Designing a minibinder against a baseplate wedge protein

This site on the baseplate wedge protein asks a binder to cover a helix and the strands beside it, a surface where aliphatic and aromatic side chains lie among hydroxyls, charges and backbone groups. The chemical problem is to bury the nonpolar parts while leaving polar groups with a partner or with access to water. The structures and binding outcomes described here all come from computation, and none has been measured.

Target sequence: MIAPNDTRNWQVSMDDPAAIVEGVDDIVQSINIILTTIPGSDPLRPEFGSNVYQYLDKPLPSVLGKIIYEATTAIGRWEKRLDVTRISASRNDAAHTVFKIEGTVVGSAEQITITTII

Starting binder, 63 residues: NNEFDLSNVTKEDLLEMLEDFLQNYSDFVEKVEKGELSKEEIALELKRLKIMLQFIIDAAKAQ

Folding the sequences together gives this model.
């Protein structure tokens, strides 16, 4: 596990490739938590999370559009460090939903692509 | 074993996604006409609609 830099280095190093990798790891973890948290399960933030869980037991692929729409809403609401430009989702043969998320780290020209599985 | 695969999306699935898109778009237009959305809410909804449509295009290209 790689710990993030302290806050002074974070601001100076937004263009530093090593600091960008650490910040991206935090963003990936945040997005996974957003997508896997059912709203109401965090008593300090009862709206936090996503309604993606409502579609996870449905036959695919007919619900993929609904999954994308909900994921876009939740990520846009709760993860402000990434300006999301593209989201794709599919399901693999193990019944997991795979998300591919493209965007730009806010405050940087760097475009990133991340993958997370729920 | 593939982490990302859209090749199993059918034409019928794409049509259903387009109908969902049109419903979301129509709901959005109605709210704008009624003055129910802030500037921030409008920007978010435009982004959601664009991302959803891009996904449908991506899925269609994977055919």
């Amino acid at each position: 596990m790689i710990a993030p830099n302290d806050t002074r280095n974070w601001q100076v190093s937004m263009d530093d490739p090593a600091a960008i990798v650490e910040g991206v790891d935090d963003i990936v973890q945040s997005i996974n938590i957003i997508l896997t948290t059912i709203p109401g399960s965090d008593p300090l933030r009862p709206e936090f999370g996503s309604n993606v869980y409502q579609y996870l037991d449905k036959p695919l692929p007919s619900v993929l559009g609904k999954i994308i729409y909900e994921a876009t809403t939740a990520i846009g609401r709760w993860e402000k460090r990434l300006d999301v430009t593209r989201i794709s989702a599919s399901r693999n043969d193990a019944a997991h939903t795979v998300f591919k998320i493209e965007g730009t780290v806010v405050g940087s020209a760097e475009q990133i692509t991340i993958t997370t599985i729920i | 074993n593939n982490e990302f695969d859209l090749s199993n999306v059918t034409k019928e699935d794409l049509l259903e996604m387009l109908e969902d898109f049109l419903q979301n778009y129509s709901d959005f237009v109605e709210k704008v006409e009624k003055g129910e959305l802030s500037k921030e809410e409008i920007a978010l909804e435009l982004k959601r609609l664009k991302i959803m449509l891009q996904f449908i295009i991506d899925a269609a290209k994977a055919q």

The binder meets the target with an N-terminal loop and two helices. Each variant is made from the best design so far, called the reference, and is compared with it.

Glutamate in place of Arg48, in the binder's second helix, scores far below the starting design. The arginine lies against target Tyr69, Thr72 and Thr73 and hydrogen-bonds to Thr73, whereas the variant cannot be placed reliably on the target. A shorter side chain of opposite charge probably cannot reproduce those contacts.

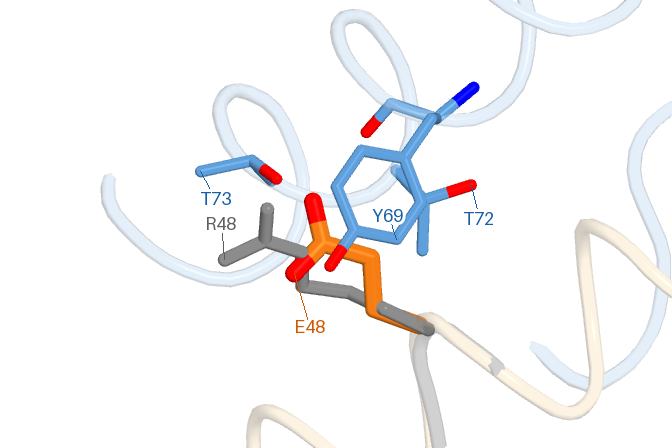
Glutamate (new side chain, orange) in place of Arg48 (old side chain, gray), laid onto the earlier pose beside target Tyr69, Thr72 and Thr73 (blue). These views use one predicted model apiece and draw its polar contacts as dashes; only those that persist from model to model count as bonds in the text.

With serine in place of Glu3 and histidine in place of Phe4, both in the loop, predicted affinity decreases. Position 3 only grazes the target in either form. Phe4 rests on target Ser88, Ala89, Val98 and Lys100, but the more polar histidine finds no lasting contact, and binder Asp20 also stops packing against target Lys66. Losing the phenyl ring is the likelier cause, though the changes are not separated.

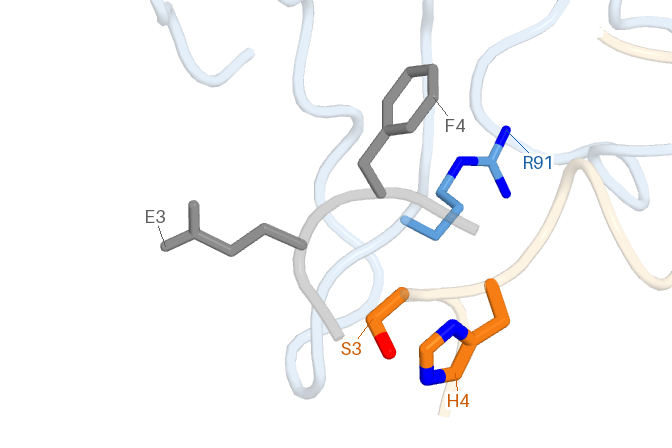
Histidine in place of Phe4 and serine in place of Glu3, with target Arg91.

Lysine in place of Ile51, in the second helix, is predicted to destabilize the complex greatly. Isoleucine fits among target Thr72, Val84, Thr85 and Ile87. Lysine instead forms a salt bridge with target Asp83 and a hydrogen bond to the Val84 backbone, and the binder sits differently. The new polar links apparently do not repay the lost nonpolar packing.

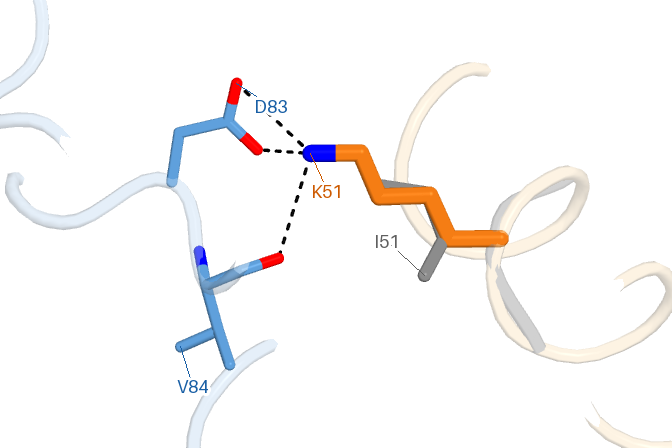
Lysine in place of Ile51, with target Asp83 and Val84.

A variant with tyrosine in place of Asn2 in the loop and tyrosine in place of Gln54 in the second helix scores below the reference. Tyr2 brushes target Asn92, as the asparagine does, and also Thr115. Tyr54 keeps the glutamine's contact with target Arg86, while binder Asp20 loses its packing against target Lys66. The rings seem to add bulk with little new contact, but neither can be blamed alone.

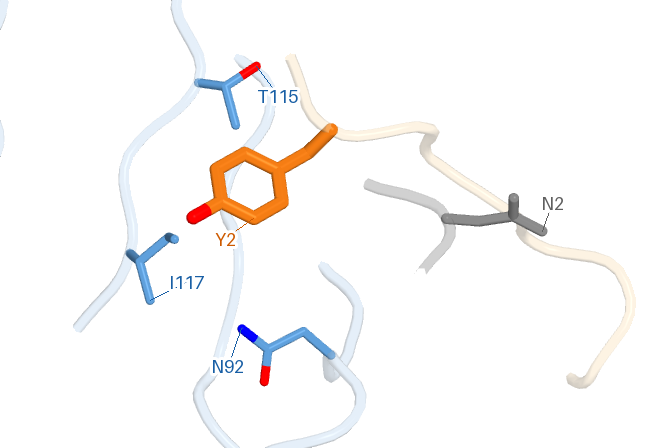
Tyrosine in place of Asn2, with target Asn92, Thr115 and Ile117.

With tyrosine in place of Phe55, in the second helix, predicted affinity decreases sharply. The phenyl ring sits between the target's helix and strand, against Leu64, Ile68 and Ser88, and the variant has no dependable binding arrangement. The only addition is a hydroxyl, which suggests little tolerance here for extra length or polarity.

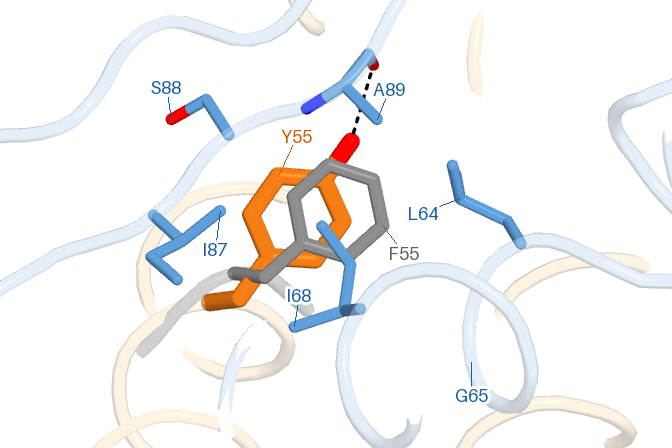
Tyrosine in place of Phe55, with target residues including Leu64, Ile68 and Ser88.

Proline in place of Asp13 in the first helix, together with leucine in place of Phe55, scores far below the reference. Position 13 still touches target Pro61, and Leu55 keeps target Ile68 and Ser88 but misses Leu64. The binder shifts: its Met52 gains target Ile68, while its Phe4 leaves target Ser88, Ala89 and Val98. The smaller leucine, proline's tendency to disturb helices, or both could be responsible.

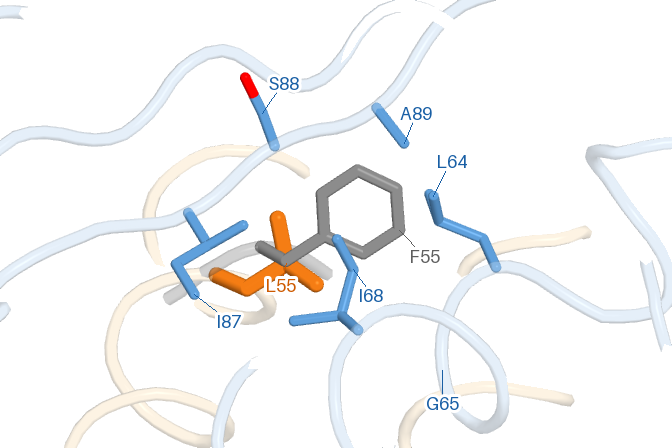
Leucine in place of Phe55, with target residues including Leu64, Ile68 and Ser88.

Glycine in place of Asn24 in the first helix and isoleucine in place of Gln54 are together predicted to destabilize the complex. Asn24 leans on target Tyr69, which glycine hardly reaches, while Ile54 stays against target Arg86. Binder Met52 gains target Ile68, and binder Asp20 loses its packing with target Lys66. Glycine may cost both contact and helix stability, although the isoleucine could also contribute.

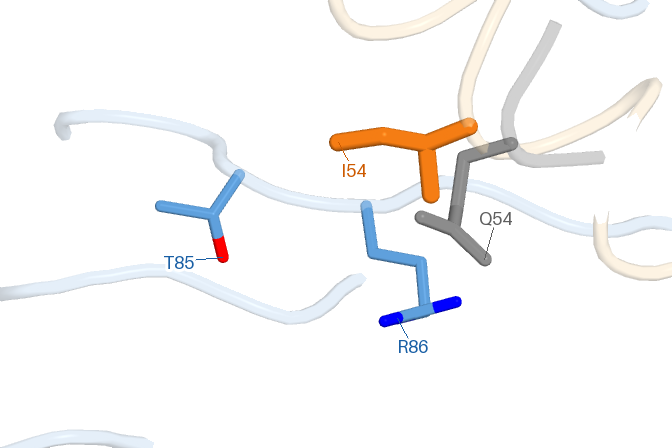
Isoleucine in place of Gln54, with target Thr85 and Arg86.

With valine in place of Leu6 in the loop and isoleucine in place of Asp20 in the first helix, predicted affinity decreases steeply. Leu6 only skims target Leu64, Ala89 and Ser90, whereas Asp20 lies against target Lys66 and forms a salt bridge with it. The variant's placement is too uncertain to assign contacts. Removal of the charge pair is a plausible cause, but it is not tested alone.

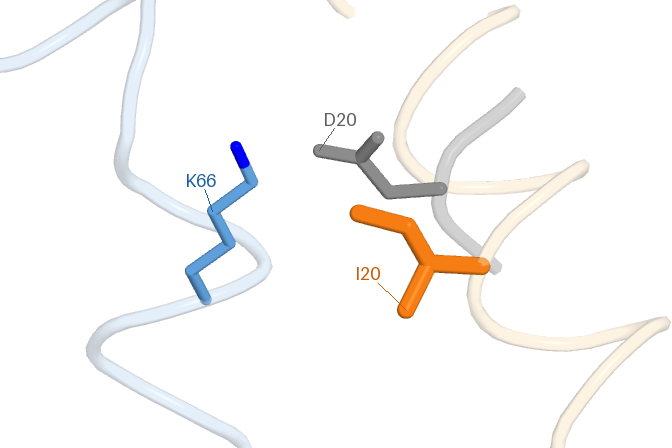
Isoleucine in place of Asp20, with target Lys66.

Valine in place of Asn24 scores far above the reference. Both side chains pack against target Tyr69, and the only difference elsewhere is that binder Lys47 stops packing against target Val84, so the contacts alone do not explain the gain. Valine's methyl groups may suit the aromatic ring better than an amide, which is costly to remove from water, while offering surface that glycine lacks. This variant becomes the reference, and Val24 is carried forward.

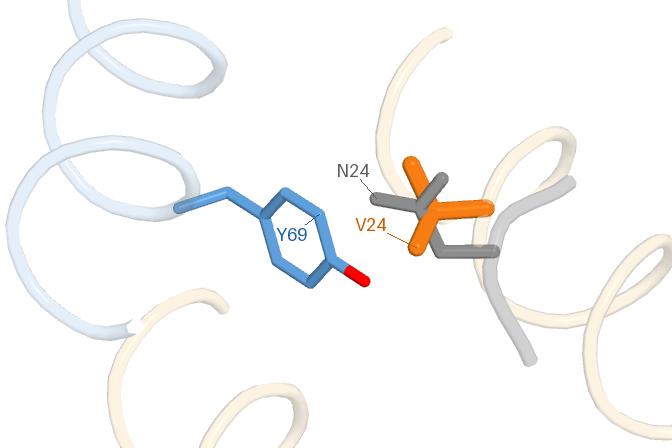
Valine in place of Asn24, with target Tyr69.

Isoleucine in place of Phe55 is predicted to destabilize the complex severely. In the new reference the ring touches target Leu64, Gly65, Ile68 and Ser88, but with isoleucine no trustworthy pose emerges. A short, branched side chain probably cannot span the same space, however nonpolar it is.

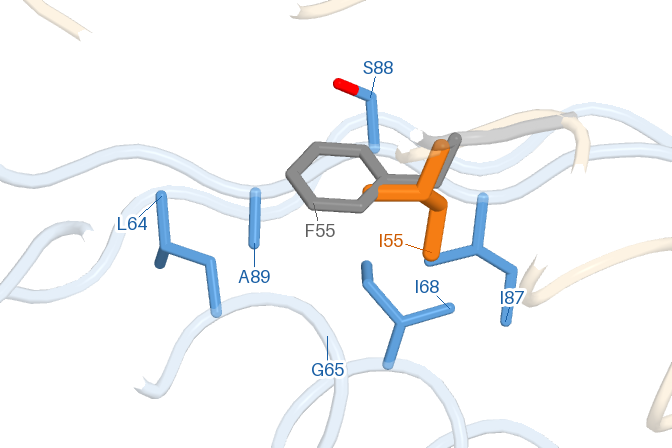
Isoleucine in place of Phe55, laid onto the earlier pose near target Leu64, Gly65, Ile68 and Ser88.

With leucine in place of Arg48, the design scores far below the reference. Leucine retains target Thr72 and Thr73 but loses Tyr69. Binder Glu16 gains a salt bridge to target Lys66 and binder Met17 reaches target Leu64, yet binder Asp13 and Glu16 leave target Ser62, and the backbone hydrogen bond from binder Asp5 to target Ser90 disappears. Taken with the glutamate result, this suggests that arginine's reach and guanidinium group matter.

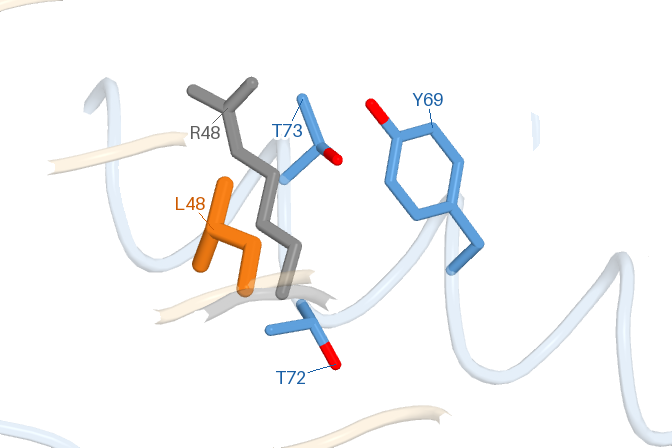
Leucine in place of Arg48, with target Tyr69, Thr72 and Thr73.

Glycine in place of Glu16 and leucine in place of Met17, both in the first helix, bring a large decrease in predicted affinity. Position 16 gives up target Ser62, and position 17 trades target Pro61 and Ser62 for Leu64. Binder Phe4, Asp5 and Asp13 also lose their links to target Ala89, Ser90 and Ser62, respectively. The pair seems to loosen the fit around target Ser62, with effects extending into the binder's loop.

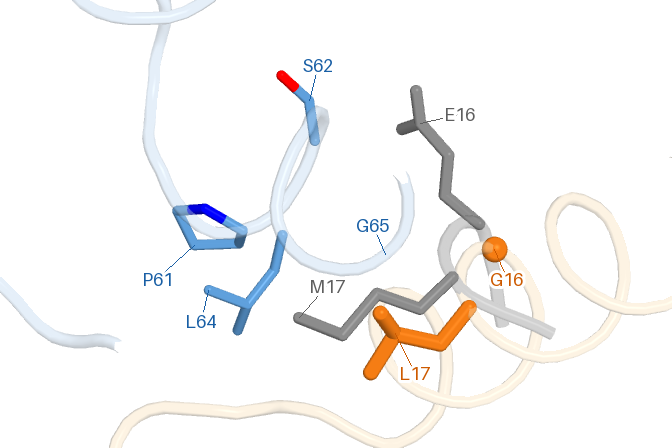
Leucine in place of Met17 and glycine in place of Glu16, with target Pro61, Ser62, Leu64 and Gly65.

Tyrosine in place of Phe55, now alongside binder Val24, scores far below the reference. It keeps target Leu64, Ile68 and Ser88, loses Gly65 and hydrogen-bonds to the Ala89 backbone. Binder Phe4, Met17 and Ile51 gain contacts, but binder Asp5, Asp13 and Arg48 lose their links to target Ser90, Ser62 and Tyr69, respectively. Even with a partner, the hydroxyl appears to be accommodated at the expense of the wider interface.

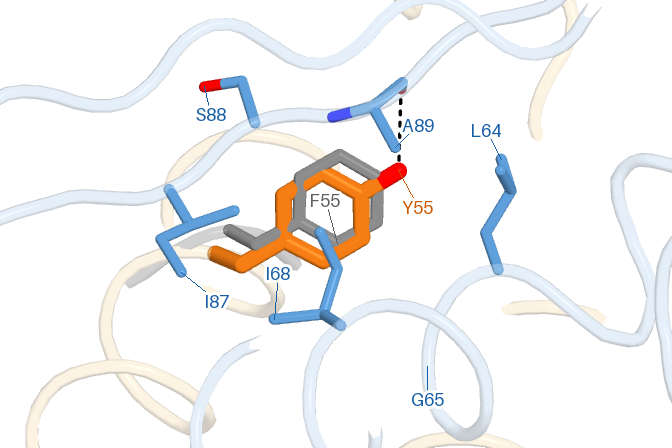
Tyrosine in place of Phe55, with target residues including Leu64, Ile68, Ser88 and Ala89.

Alanine in place of Glu3, combined with tyrosine in place of Glu45 in the second helix, is predicted to destabilize the complex strongly. Ala3 removes a negative charge near target Asp93 and just brushes target Lys100. Glu45 packs against target Tyr69 and hydrogen-bonds to it, whereas Tyr45 scarcely meets it. Binder Met17 gains target Leu64, while binder Asp5, Asp13 and Phe55 lose their links to target Ser90, Ser62 and Gly65, respectively. Losing Glu45 may outweigh any relief of repulsion, though the effects are not isolated.

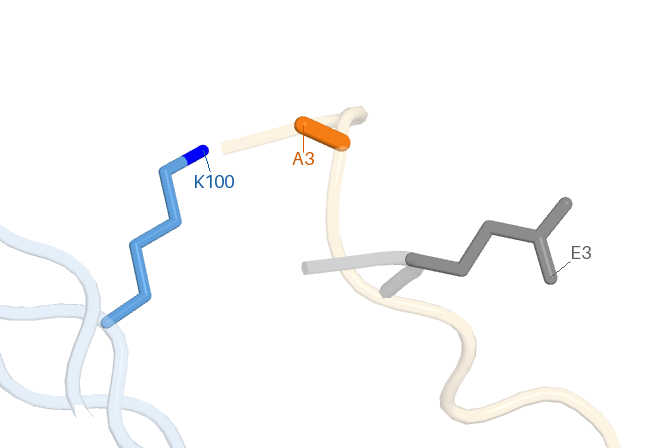
Alanine in place of Glu3, with target Lys100.

Methionine in place of Leu44, in the second helix, leaves predicted affinity about the same. Neither side chain makes a persistent contact with the target, which probably explains why the exchange matters so little. The reference keeps its leucine.

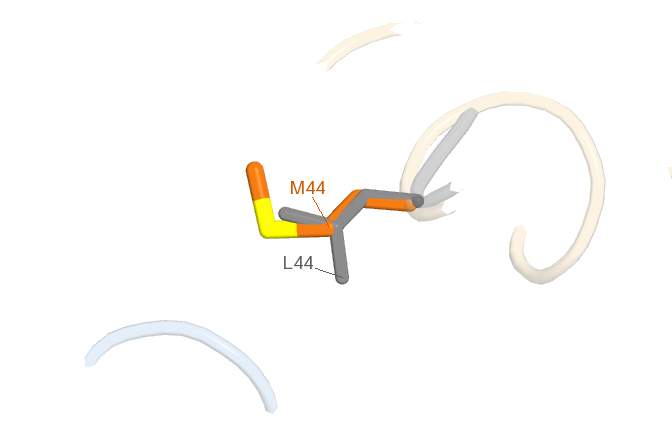
Methionine in place of Leu44, with no target residue near enough to be drawn.

With proline in place of Asn2 and proline in place of Glu3, predicted affinity increases. Position 2 moves from target Thr115 to lie against His96, Val98 and Ile117. Pro3 only lightly touches target Ser90, Asn92 and Val98, but the like charge near target Asp93 is gone. Binder Asn1 now meets target Ile117, binder Asn8 hydrogen-bonds to the target Arg91 backbone, and binder Arg48 regains its hydrogen bond to target Thr73. New packing, less repulsion and a stiffer loop could each contribute. Both prolines are kept.

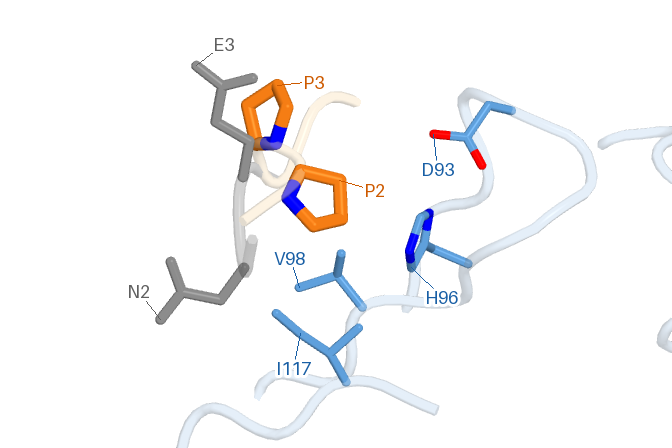
Proline in place of both Asn2 and Glu3, with target Asp93, His96, Val98 and Ile117.

The best design overall carries Pro2, Pro3 and Val24. It scores far above the starting design, and its interface is predicted with confidence.

Final binder: NPPFDLSNVTKEDLLEMLEDFLQVYSDFVEKVEKGELSKEEIALELKRLKIMLQFIIDAAKAQ

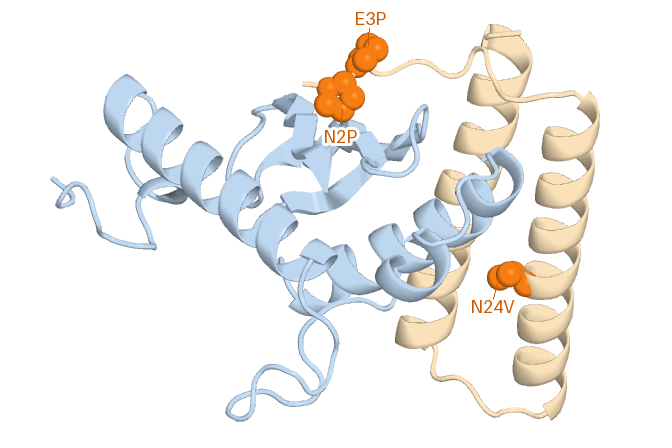
The whole final complex, with the target in pale blue, the binder in pale orange and the side chains that differ from the start as orange spheres.

The predictions favor a closely fitted nonpolar center on the binder's second helix: phenylalanine at 55 against target Leu64, Gly65, Ile68 and Ser88, and isoleucine at 51 against target Thr72, Val84, Thr85 and Ile87. Around target Tyr69 they favor a small nonpolar valine at binder position 24 and a long, cationic arginine at 48. Evidence from paired changes is less certain, but it supports keeping binder Glu45 as a hydrogen-bond partner for target Tyr69, binder Asp20 opposite target Lys66, and binder Glu16 and Met17 beside target Ser62. With the same caution, the binder's loop does best with Phe4 across the target's strands and prolines at 2 and 3.

The predictions disfavor adding a hydroxyl to binder Phe55 or exchanging its ring for an aliphatic side chain, putting a charged lysine at 51, and replacing Arg48 with a shorter acidic or nonpolar residue. Both variants with glycine in the first helix also score below their references. In these models, a new hydrogen bond or salt bridge does not rescue a variant that gives up the existing packing.